The binder covers a largely hydrophobic surface on a DUF2922 family protein from Enterococcus, where aromatic side chains from a strand lie alongside a helix and neighbouring loops, with a few charged residues among them.

Target: MTKLVAIFKTSEGKSHSWSYANPDTTKQPSEVKGLLERFAGLKLFKKDNVVLFDTVESAEYVETIETPIF

Starting nanobody: QLQLVESGGGLVQAGGSMRLSCAASGTLDDYVVGWHRQAPGKQRELVAKIFLDIEEYDDSVKGRFTISRDNTKNTVYLQMNSLKVEDTAVYYCAAVSVSNPRIRYWGQGTQVTVSS

Modelled complex:
């Protein structure tokens, strides 16, 4: 299973991790970076006047492999 | 060109539940999708929005409405529970391109009527 994991900062400067299961892996890394940066630039998601996704710090794909013994 | 089609509206008694669907003609991964509503004589207002799995709700519907999406069907849902007469409105689905936020698509709307 592959997850897209990104670290965002809030408008108060706090970092938080976000993960999204089963991302579209046909996108190039530069396209994924661009999408996340543009999403953060929109400032659309807020809680108590704090922009939750204010800037994106990093993103990576995390793959988990489960090998059954039985 | 993204097309959006809403369905699932109708008449429901107060306290009841209803699920609206917004079917898209293509992937929604690059869009912020929102449900809006317009009651008679009122301005259209955002009810809920979703980007990937990130959700936000208007305070008037928190705890009662749930927005979700099914990536395999390019469909966004609005589950409406504990419906009130003031939830009566035409509900519209909208999609705003993250890549170019000037690009916005609207569906034609579905009527939700909550009777007491």
């Amino acid at each position: 299973m592959t997850k897209l994991v990104a670290i965002f900062k809030t408008s108060e400067g706090k970092s938080h991790s976000w993960s999204y299961a089963n991302p579209d892996t046909t996108k190039q890394p530069s396209e994924v970076k661009g999408l996340l940066e543009r999403f953060a630039g929109l400032k659309l998601f807020k809680k108590d006047n704090v922009v939750l996704f204010d800037t994106v710090e990093s993103a990576e794909y995390v793959e988990t492999i489960e090998t059954p013994i039985f | 060109q993204l097309q959006l089609v809403e369905s699932g509206g109708g008449l429901v008694q107060a306290g009841g539940s209803m699920r609206l669907s917004c079917a898209a003609s293509g992937t929604l991964d690059d869009y912020v999708v929102g449900w809006h509503r317009q009651a008679p004589g009122k301005q259209r207002e955002l009810v809920a929005k979703i980007f990937l799995d990130i959700e936000e709700y208007d305070d008037s519907v928190k705890g009662r409405f749930t927005i979700s999406r099914d990536n395999t069907k390019n469909t966004v849902y609005l589950q409406m529970n504990s419906l009130k007469v003031e939830d009566t409105a035409v509900y519209y689905c909208a999609a705003v391109s993250v890549s170019n936020p000037r690009i916005r698509y609207w569906g034609q709307g579905t009527q939700v009527t909550v009777s007491s």

Nothing here is measured in a lab: structures and outcomes alike are computed predictions. Numbering runs sequentially along each chain and follows no antibody scheme. Each candidate carries swaps in the binder and is compared with the parent, the best design so far.

Q: V32 in CDR1 rests on target L44 and F45, while D53 in CDR2 hydrogen-bonds to target W18 and touches Y20. Would V32W with D53L be expected to raise or lower binding?

A: Lower it sharply, most likely. No reliable bound arrangement emerges. Tryptophan may crowd the interface and leucine cannot keep the hydrogen bond, but neither swap is tested alone.

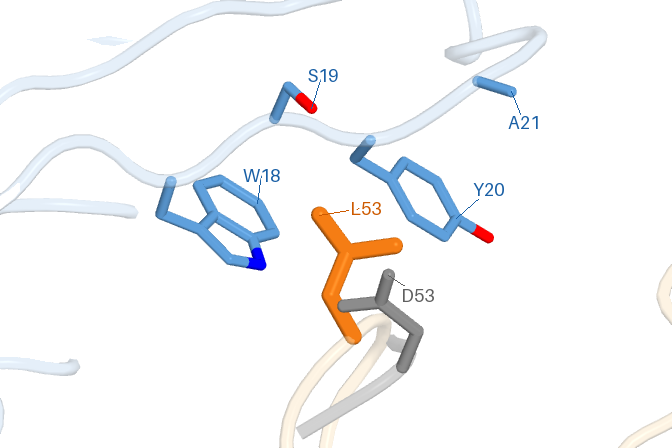
D53L laid onto the parent's pose, with the old side chain gray, the new one orange and target W18, S19, Y20 and A21 blue. Only one of the repeated predictions is pictured each time, with dashes for its possible hydrogen bonds; the discussion ignores those that don't recur across predictions.

Q: Is D53N, at that same contact with target W18 and Y20, bad news for binding?

A: No, very good news: predicted binding rises greatly, and this becomes the parent. N53 keeps both contacts, packs against W18 and hydrogen-bonds to the target's S19 backbone. A neutral amide, able to donate hydrogen bonds, probably suits this aromatic strand better than a charge.

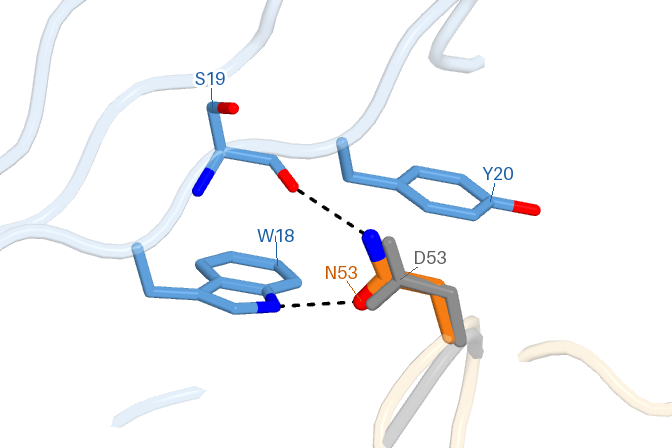
D53N beside target W18, S19 and Y20.

Q: N53 holds that strand, and S99 in CDR3 makes a backbone hydrogen bond to target R38. Is N53D with S99Y an improvement?

A: No, it is a predicted step backward. Y99 lies against target L35 and R38, but D53 gives up the S19 bond and W18 packing, which may outweigh anything tyrosine adds.

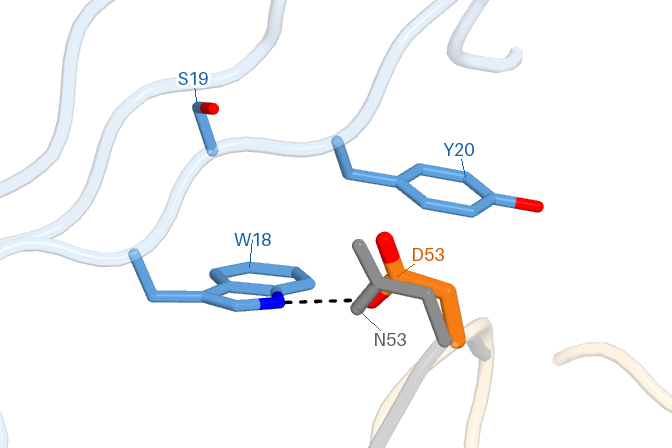
N53D with target W18, S19 and Y20.

Q: In CDR3, S99 bonds to target R38 and P101 sits against target L42. What does S99P with P101L do?

A: It impairs modelled binding. P99 keeps the bond, both it and binder D30 reach target L35, and L101 still meets L42. Binder N53 loses its packing on target W18, perhaps reflecting a shifted fit.

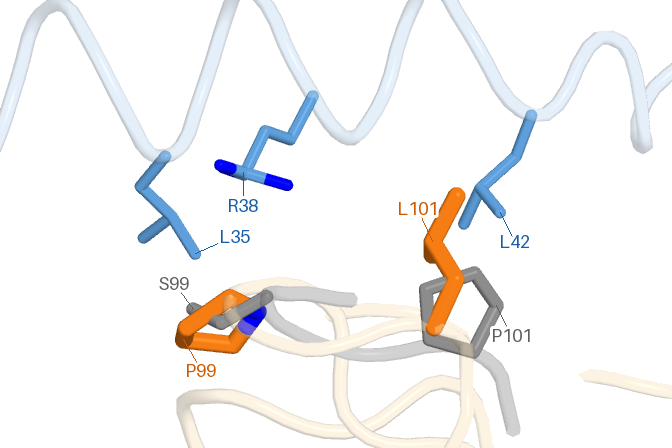
S99P and P101L near target L35, R38 and L42.

Q: Would P101L alone, replacing the proline against target L42, be expected to raise or lower binding?

A: Lower it, most likely. Leucine touches the same residue, so the contacts offer no explanation; its greater bulk may fit poorly.

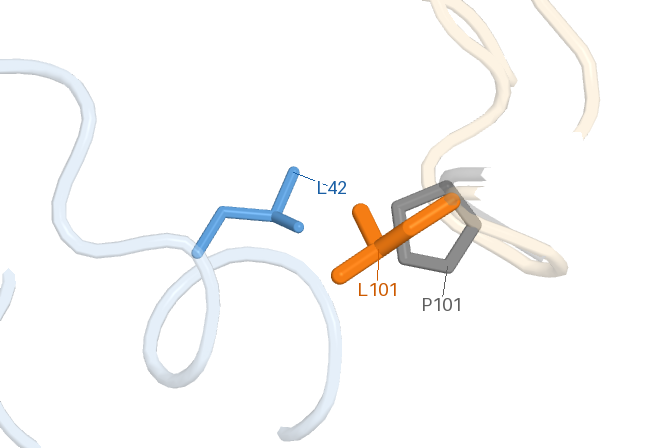
P101L beside target L42.

Q: E55 in CDR2 grazes target F45, and S99 has its backbone bond to target R38. Is E55T with S99P bad news?

A: No, computed binding rises, and both swaps carry forward. T55 remains peripheral, while P99 keeps the bond and joins binder D30 against target L35. Proline may steady the loop, though shedding glutamate's charge could also matter.

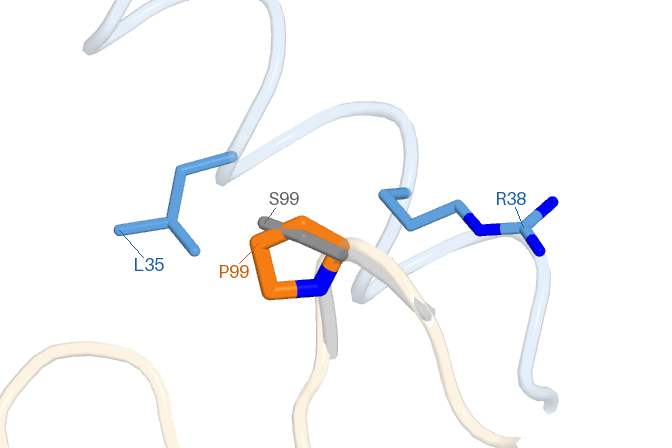
S99P with target L35 and R38.

Q: E56 in CDR2 touches target F45 and hydrogen-bonds to the K46 backbone, while P101 meets target L42. Does E56D with P101A improve on the parent?

A: Yes, it is a predicted improvement and becomes the parent. D56 keeps F45 but loses the bond, and A101 only brushes L42. These sparser contacts do not explain the gain.

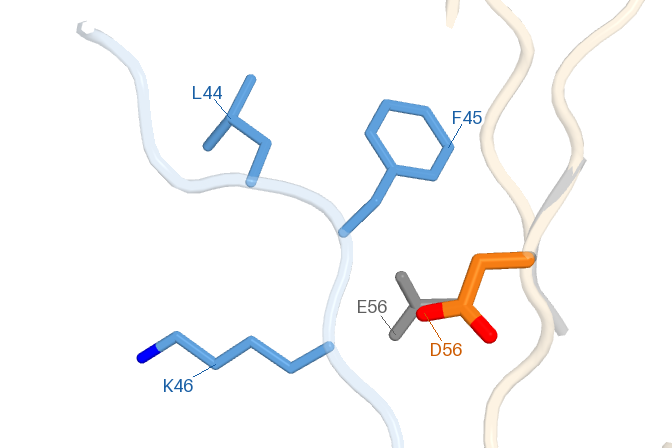
E56D near target L44, F45 and K46.

Q: N53 engages target W18, S19 and Y20. What does N53D do by itself?

A: It weakens predicted binding. The S19 backbone bond and W18 packing disappear again, supporting the idea that the strand prefers a neutral amide.

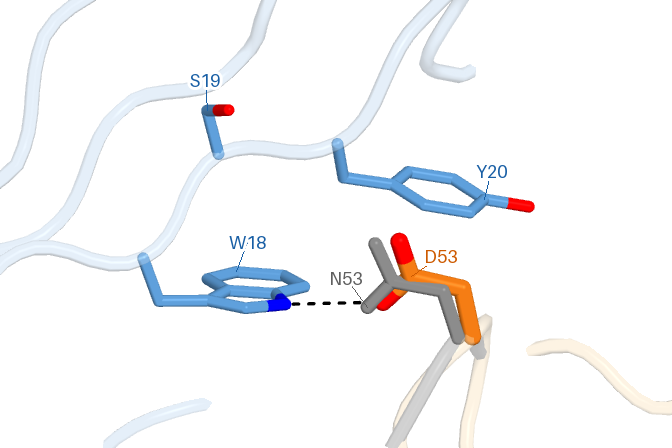
N53D beside target W18, S19 and Y20.

Q: L52 in CDR2 lies against target W18 and Y20. Should we expect L52I to raise or lower binding?

A: Lower it, most likely. Both contacts remain, leaving the cause unclear; branching nearer the backbone may fit the rings less well.

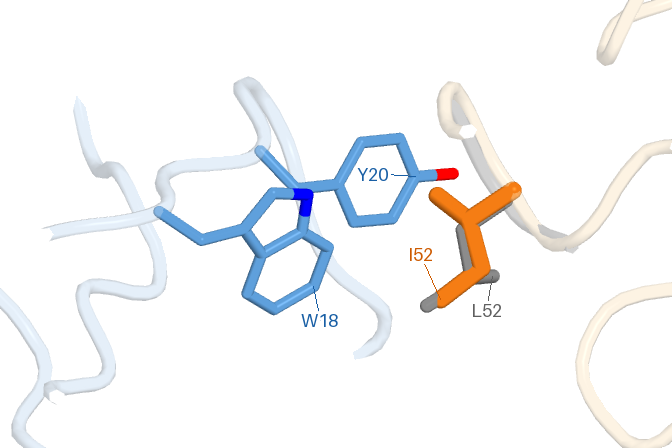
L52I with target W18 and Y20.

Q: I54 in CDR2 nestles among target W18, F39, F45 and F53, while binder T55 skims F45. Is I54L with T55E bad news?

A: Yes, modelled binding suffers. Both positions keep their partners, but binder N53 stops packing on W18. The altered shape or the restored charge could be responsible.

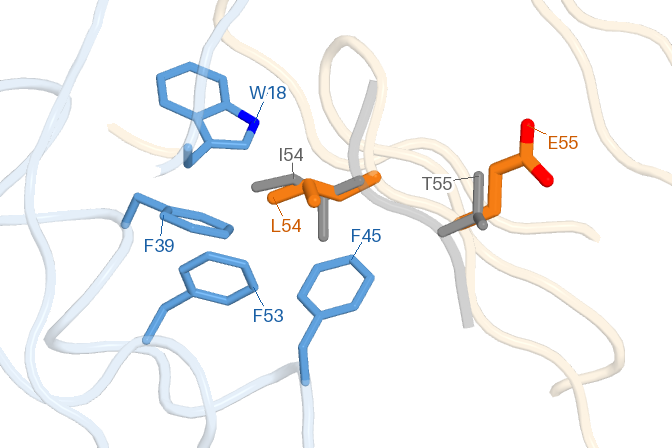
I54L and T55E near target W18, F39, F45 and F53.

Q: V98 in CDR3 contacts L35, R38, F39 and L42 on the target helix. Is V98M an improvement?

A: No, it is a large predicted step backward. M98 loses R38, and binder P99 loses its bond there, although binder V32 gains F39. The longer side chain probably shifts the loop against the helix.

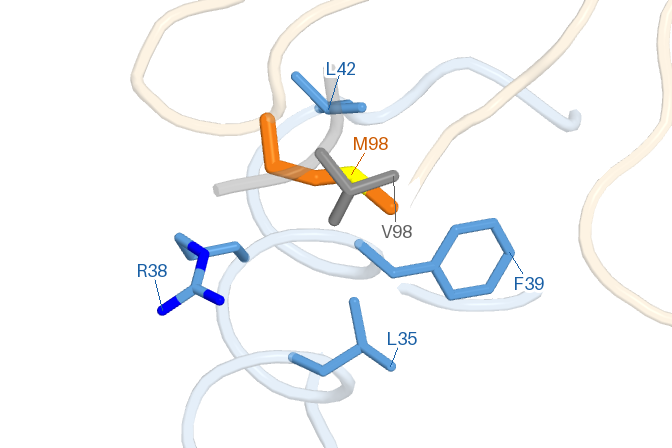
V98M with target L35, R38, F39 and L42.

Q: L52 and N53 both cover target W18 and Y20, with N53 also bonding to S19. What does L52T with N53S do to binding?

A: It severely impairs predicted binding. The binder cannot be placed with confidence. Two smaller polar side chains may leave the rings poorly covered.

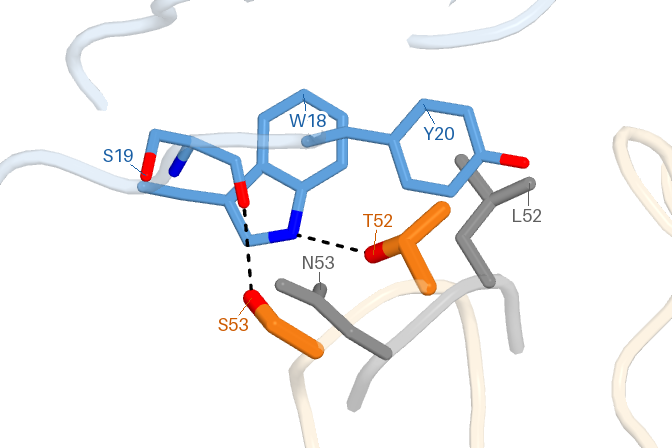
N53S and L52T near target W18, S19 and Y20.

Q: F51 in CDR2 sits against target L35, F39 and F45, while N53 holds the strand. Would F51W with N53D be expected to raise or lower binding?

A: Lower it, most likely. W51 loses target F45, binder D30 loses L35, and D53 again lacks the S19 bond and W18 packing. Since N53D hurts alone, tryptophan's share is uncertain.

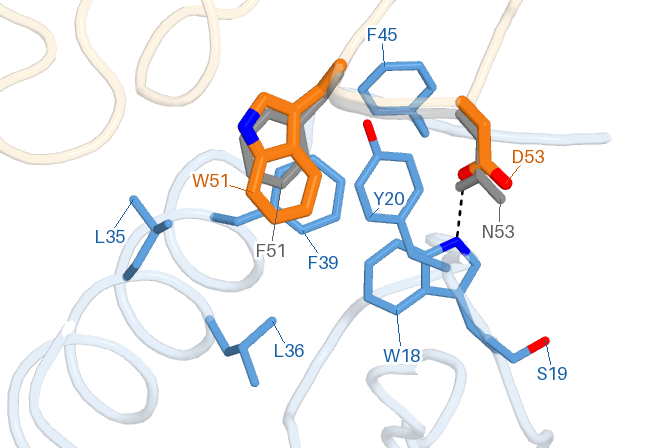
F51W and N53D among target W18, S19, Y20, L35, L36, F39 and F45.

Q: D56 leans on target F45. Is D56G bad news?

A: No, it is neutral news: predicted binding is about the same, and the parent stays. G56 hardly reaches F45, and binder K49 stops packing on target L44, suggesting that these particular contacts contribute little.

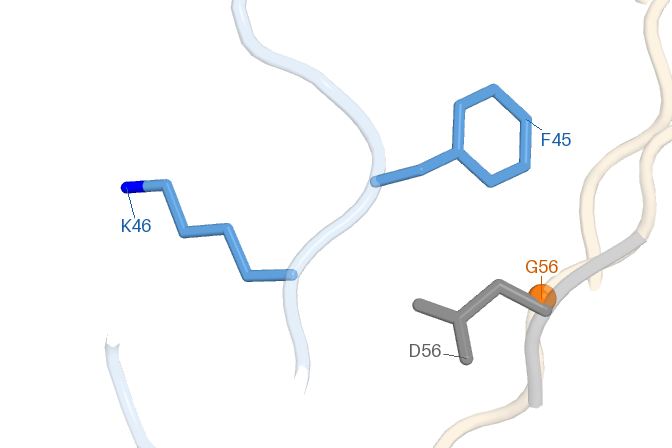
D56G beside target F45 and K46.

Q: P99 touches target L35 and makes a backbone bond to R38. Is P99D an improvement?

A: No, it is a computed step backward. D99 forms a salt bridge with R38, but the backbone bond goes, and both it and binder D30 leave L35. The charge pair apparently cannot repay those losses.

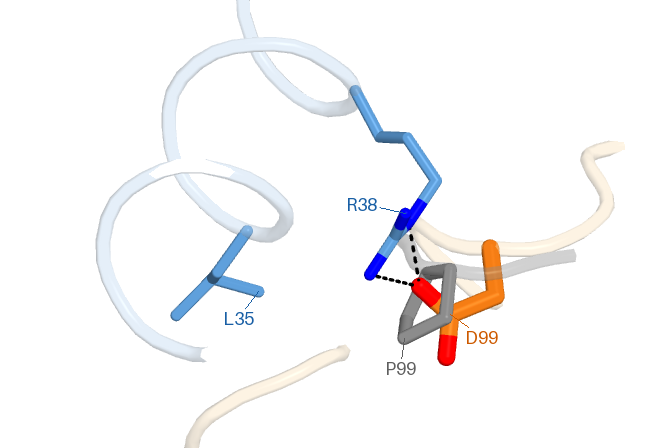
P99D with target L35 and R38.

Q: V96 in CDR3 has no consistent contact with the target. What does V96L do?

A: It enhances predicted binding and carries forward. Leucine just reaches target L42 and L44, perhaps filling a little spare hydrophobic space.

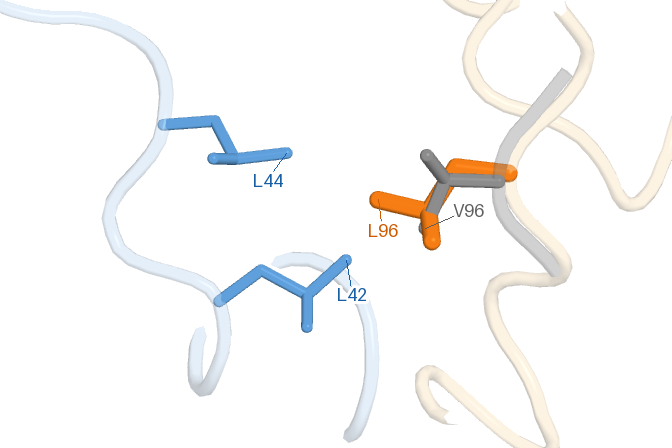
V96L near target L42 and L44.

Q: F51 meets target L35, F39 and F45, while L96 grazes target L42 and L44. Should we expect F51Y with L96V to raise or lower binding?

A: Lower it, most likely. Y51 loses L35 and V96 falls out of reach. Binder N53 and V98 lose packing on target W18 and L42 respectively, although binder D29 escapes the like charge of target D24. Undoing leucine's gain may be explanation enough, so tyrosine's role is unclear.

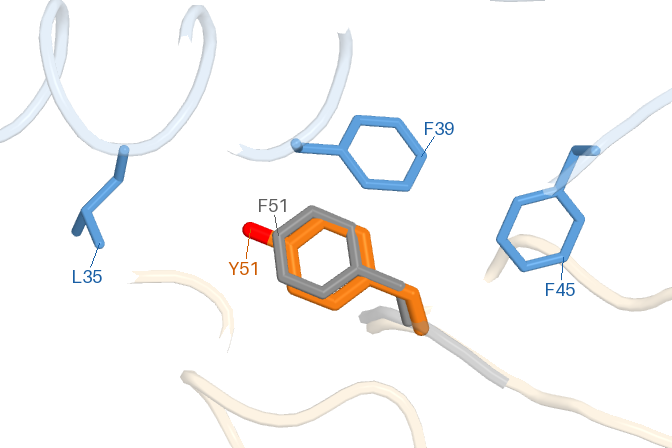
F51Y with target L35, F39 and F45.

Q: N53 bonds to target W18 and S19, and A101 brushes target L42. Is N53G with A101D bad news?

A: Yes, modelled binding suffers greatly. D101 gains a salt bridge to target R38 and rests on L42, but G53 only skims Y20. Losing the hold on the strand probably outweighs the new contacts.

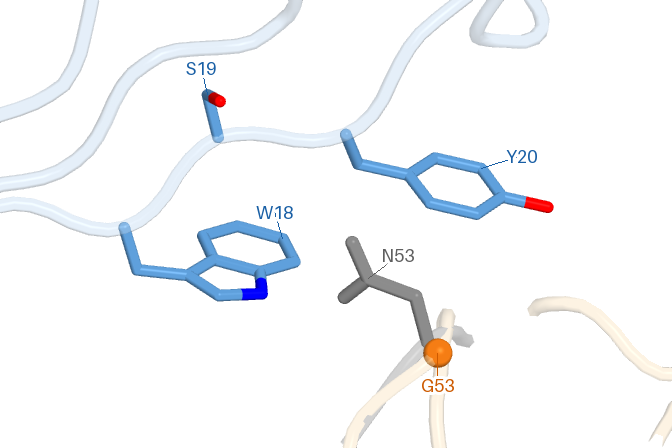
N53G beside target W18, S19 and Y20.

Q: V32 covers target L44 and F45, and L52 covers target W18 and Y20. Does V32D with L52S improve on the parent?

A: No, it is a large predicted step backward, with no dependable placement of the binder. Charged or polar side chains probably suit these hydrophobic patches poorly.

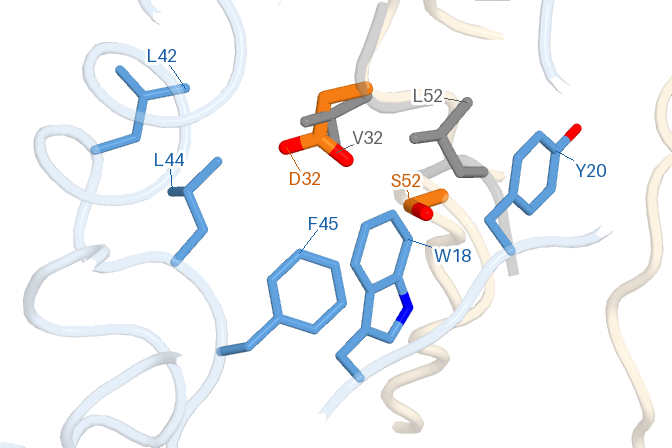
L52S and V32D laid onto the parent's pose, with target W18, Y20, L42, L44 and F45.

The best design overall is the V96L candidate, which also carries D53N, E55T, E56D, S99P and P101A. It is predicted to bind far better than the start, with a confidently modelled interface.

Final nanobody: QLQLVESGGGLVQAGGSMRLSCAASGTLDDYVVGWHRQAPGKQRELVAKIFLNITDYDDSVKGRFTISRDNTKNTVYLQMNSLKVEDTAVYYCAALSVPNARIRYWGQGTQVTVSS

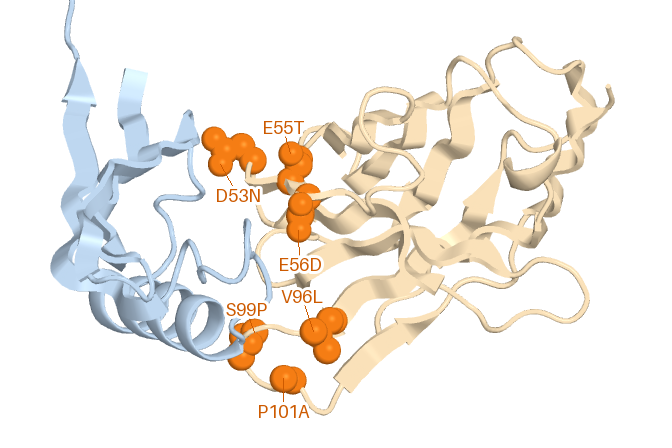
The whole final complex, target pale blue and binder pale orange, with side chains that differ from the start as orange spheres.

The predictions favor a closely fitted hydrophobic face with one well-placed amide. Against the target's W18 and Y20, they favor leucine at binder position 52 and asparagine at 53, which also bonds to the strand backbone. Binder V32, F51 and I54 cover the patch around target F45. Toward the helix, they favor a compact valine at 98 and the longer leucine at 96. Binder T55, P99 and A101 gain only in paired swaps, and position 56 tolerates glycine. Binder D30, K49 and N71 add polar links to target K27, L44 and Y20 respectively, though none is varied.

The predictions argue against aspartate at 53, extra bulk at 98 or 101, polar replacements on the hydrophobic face, and trading established packing for a salt bridge to target R38.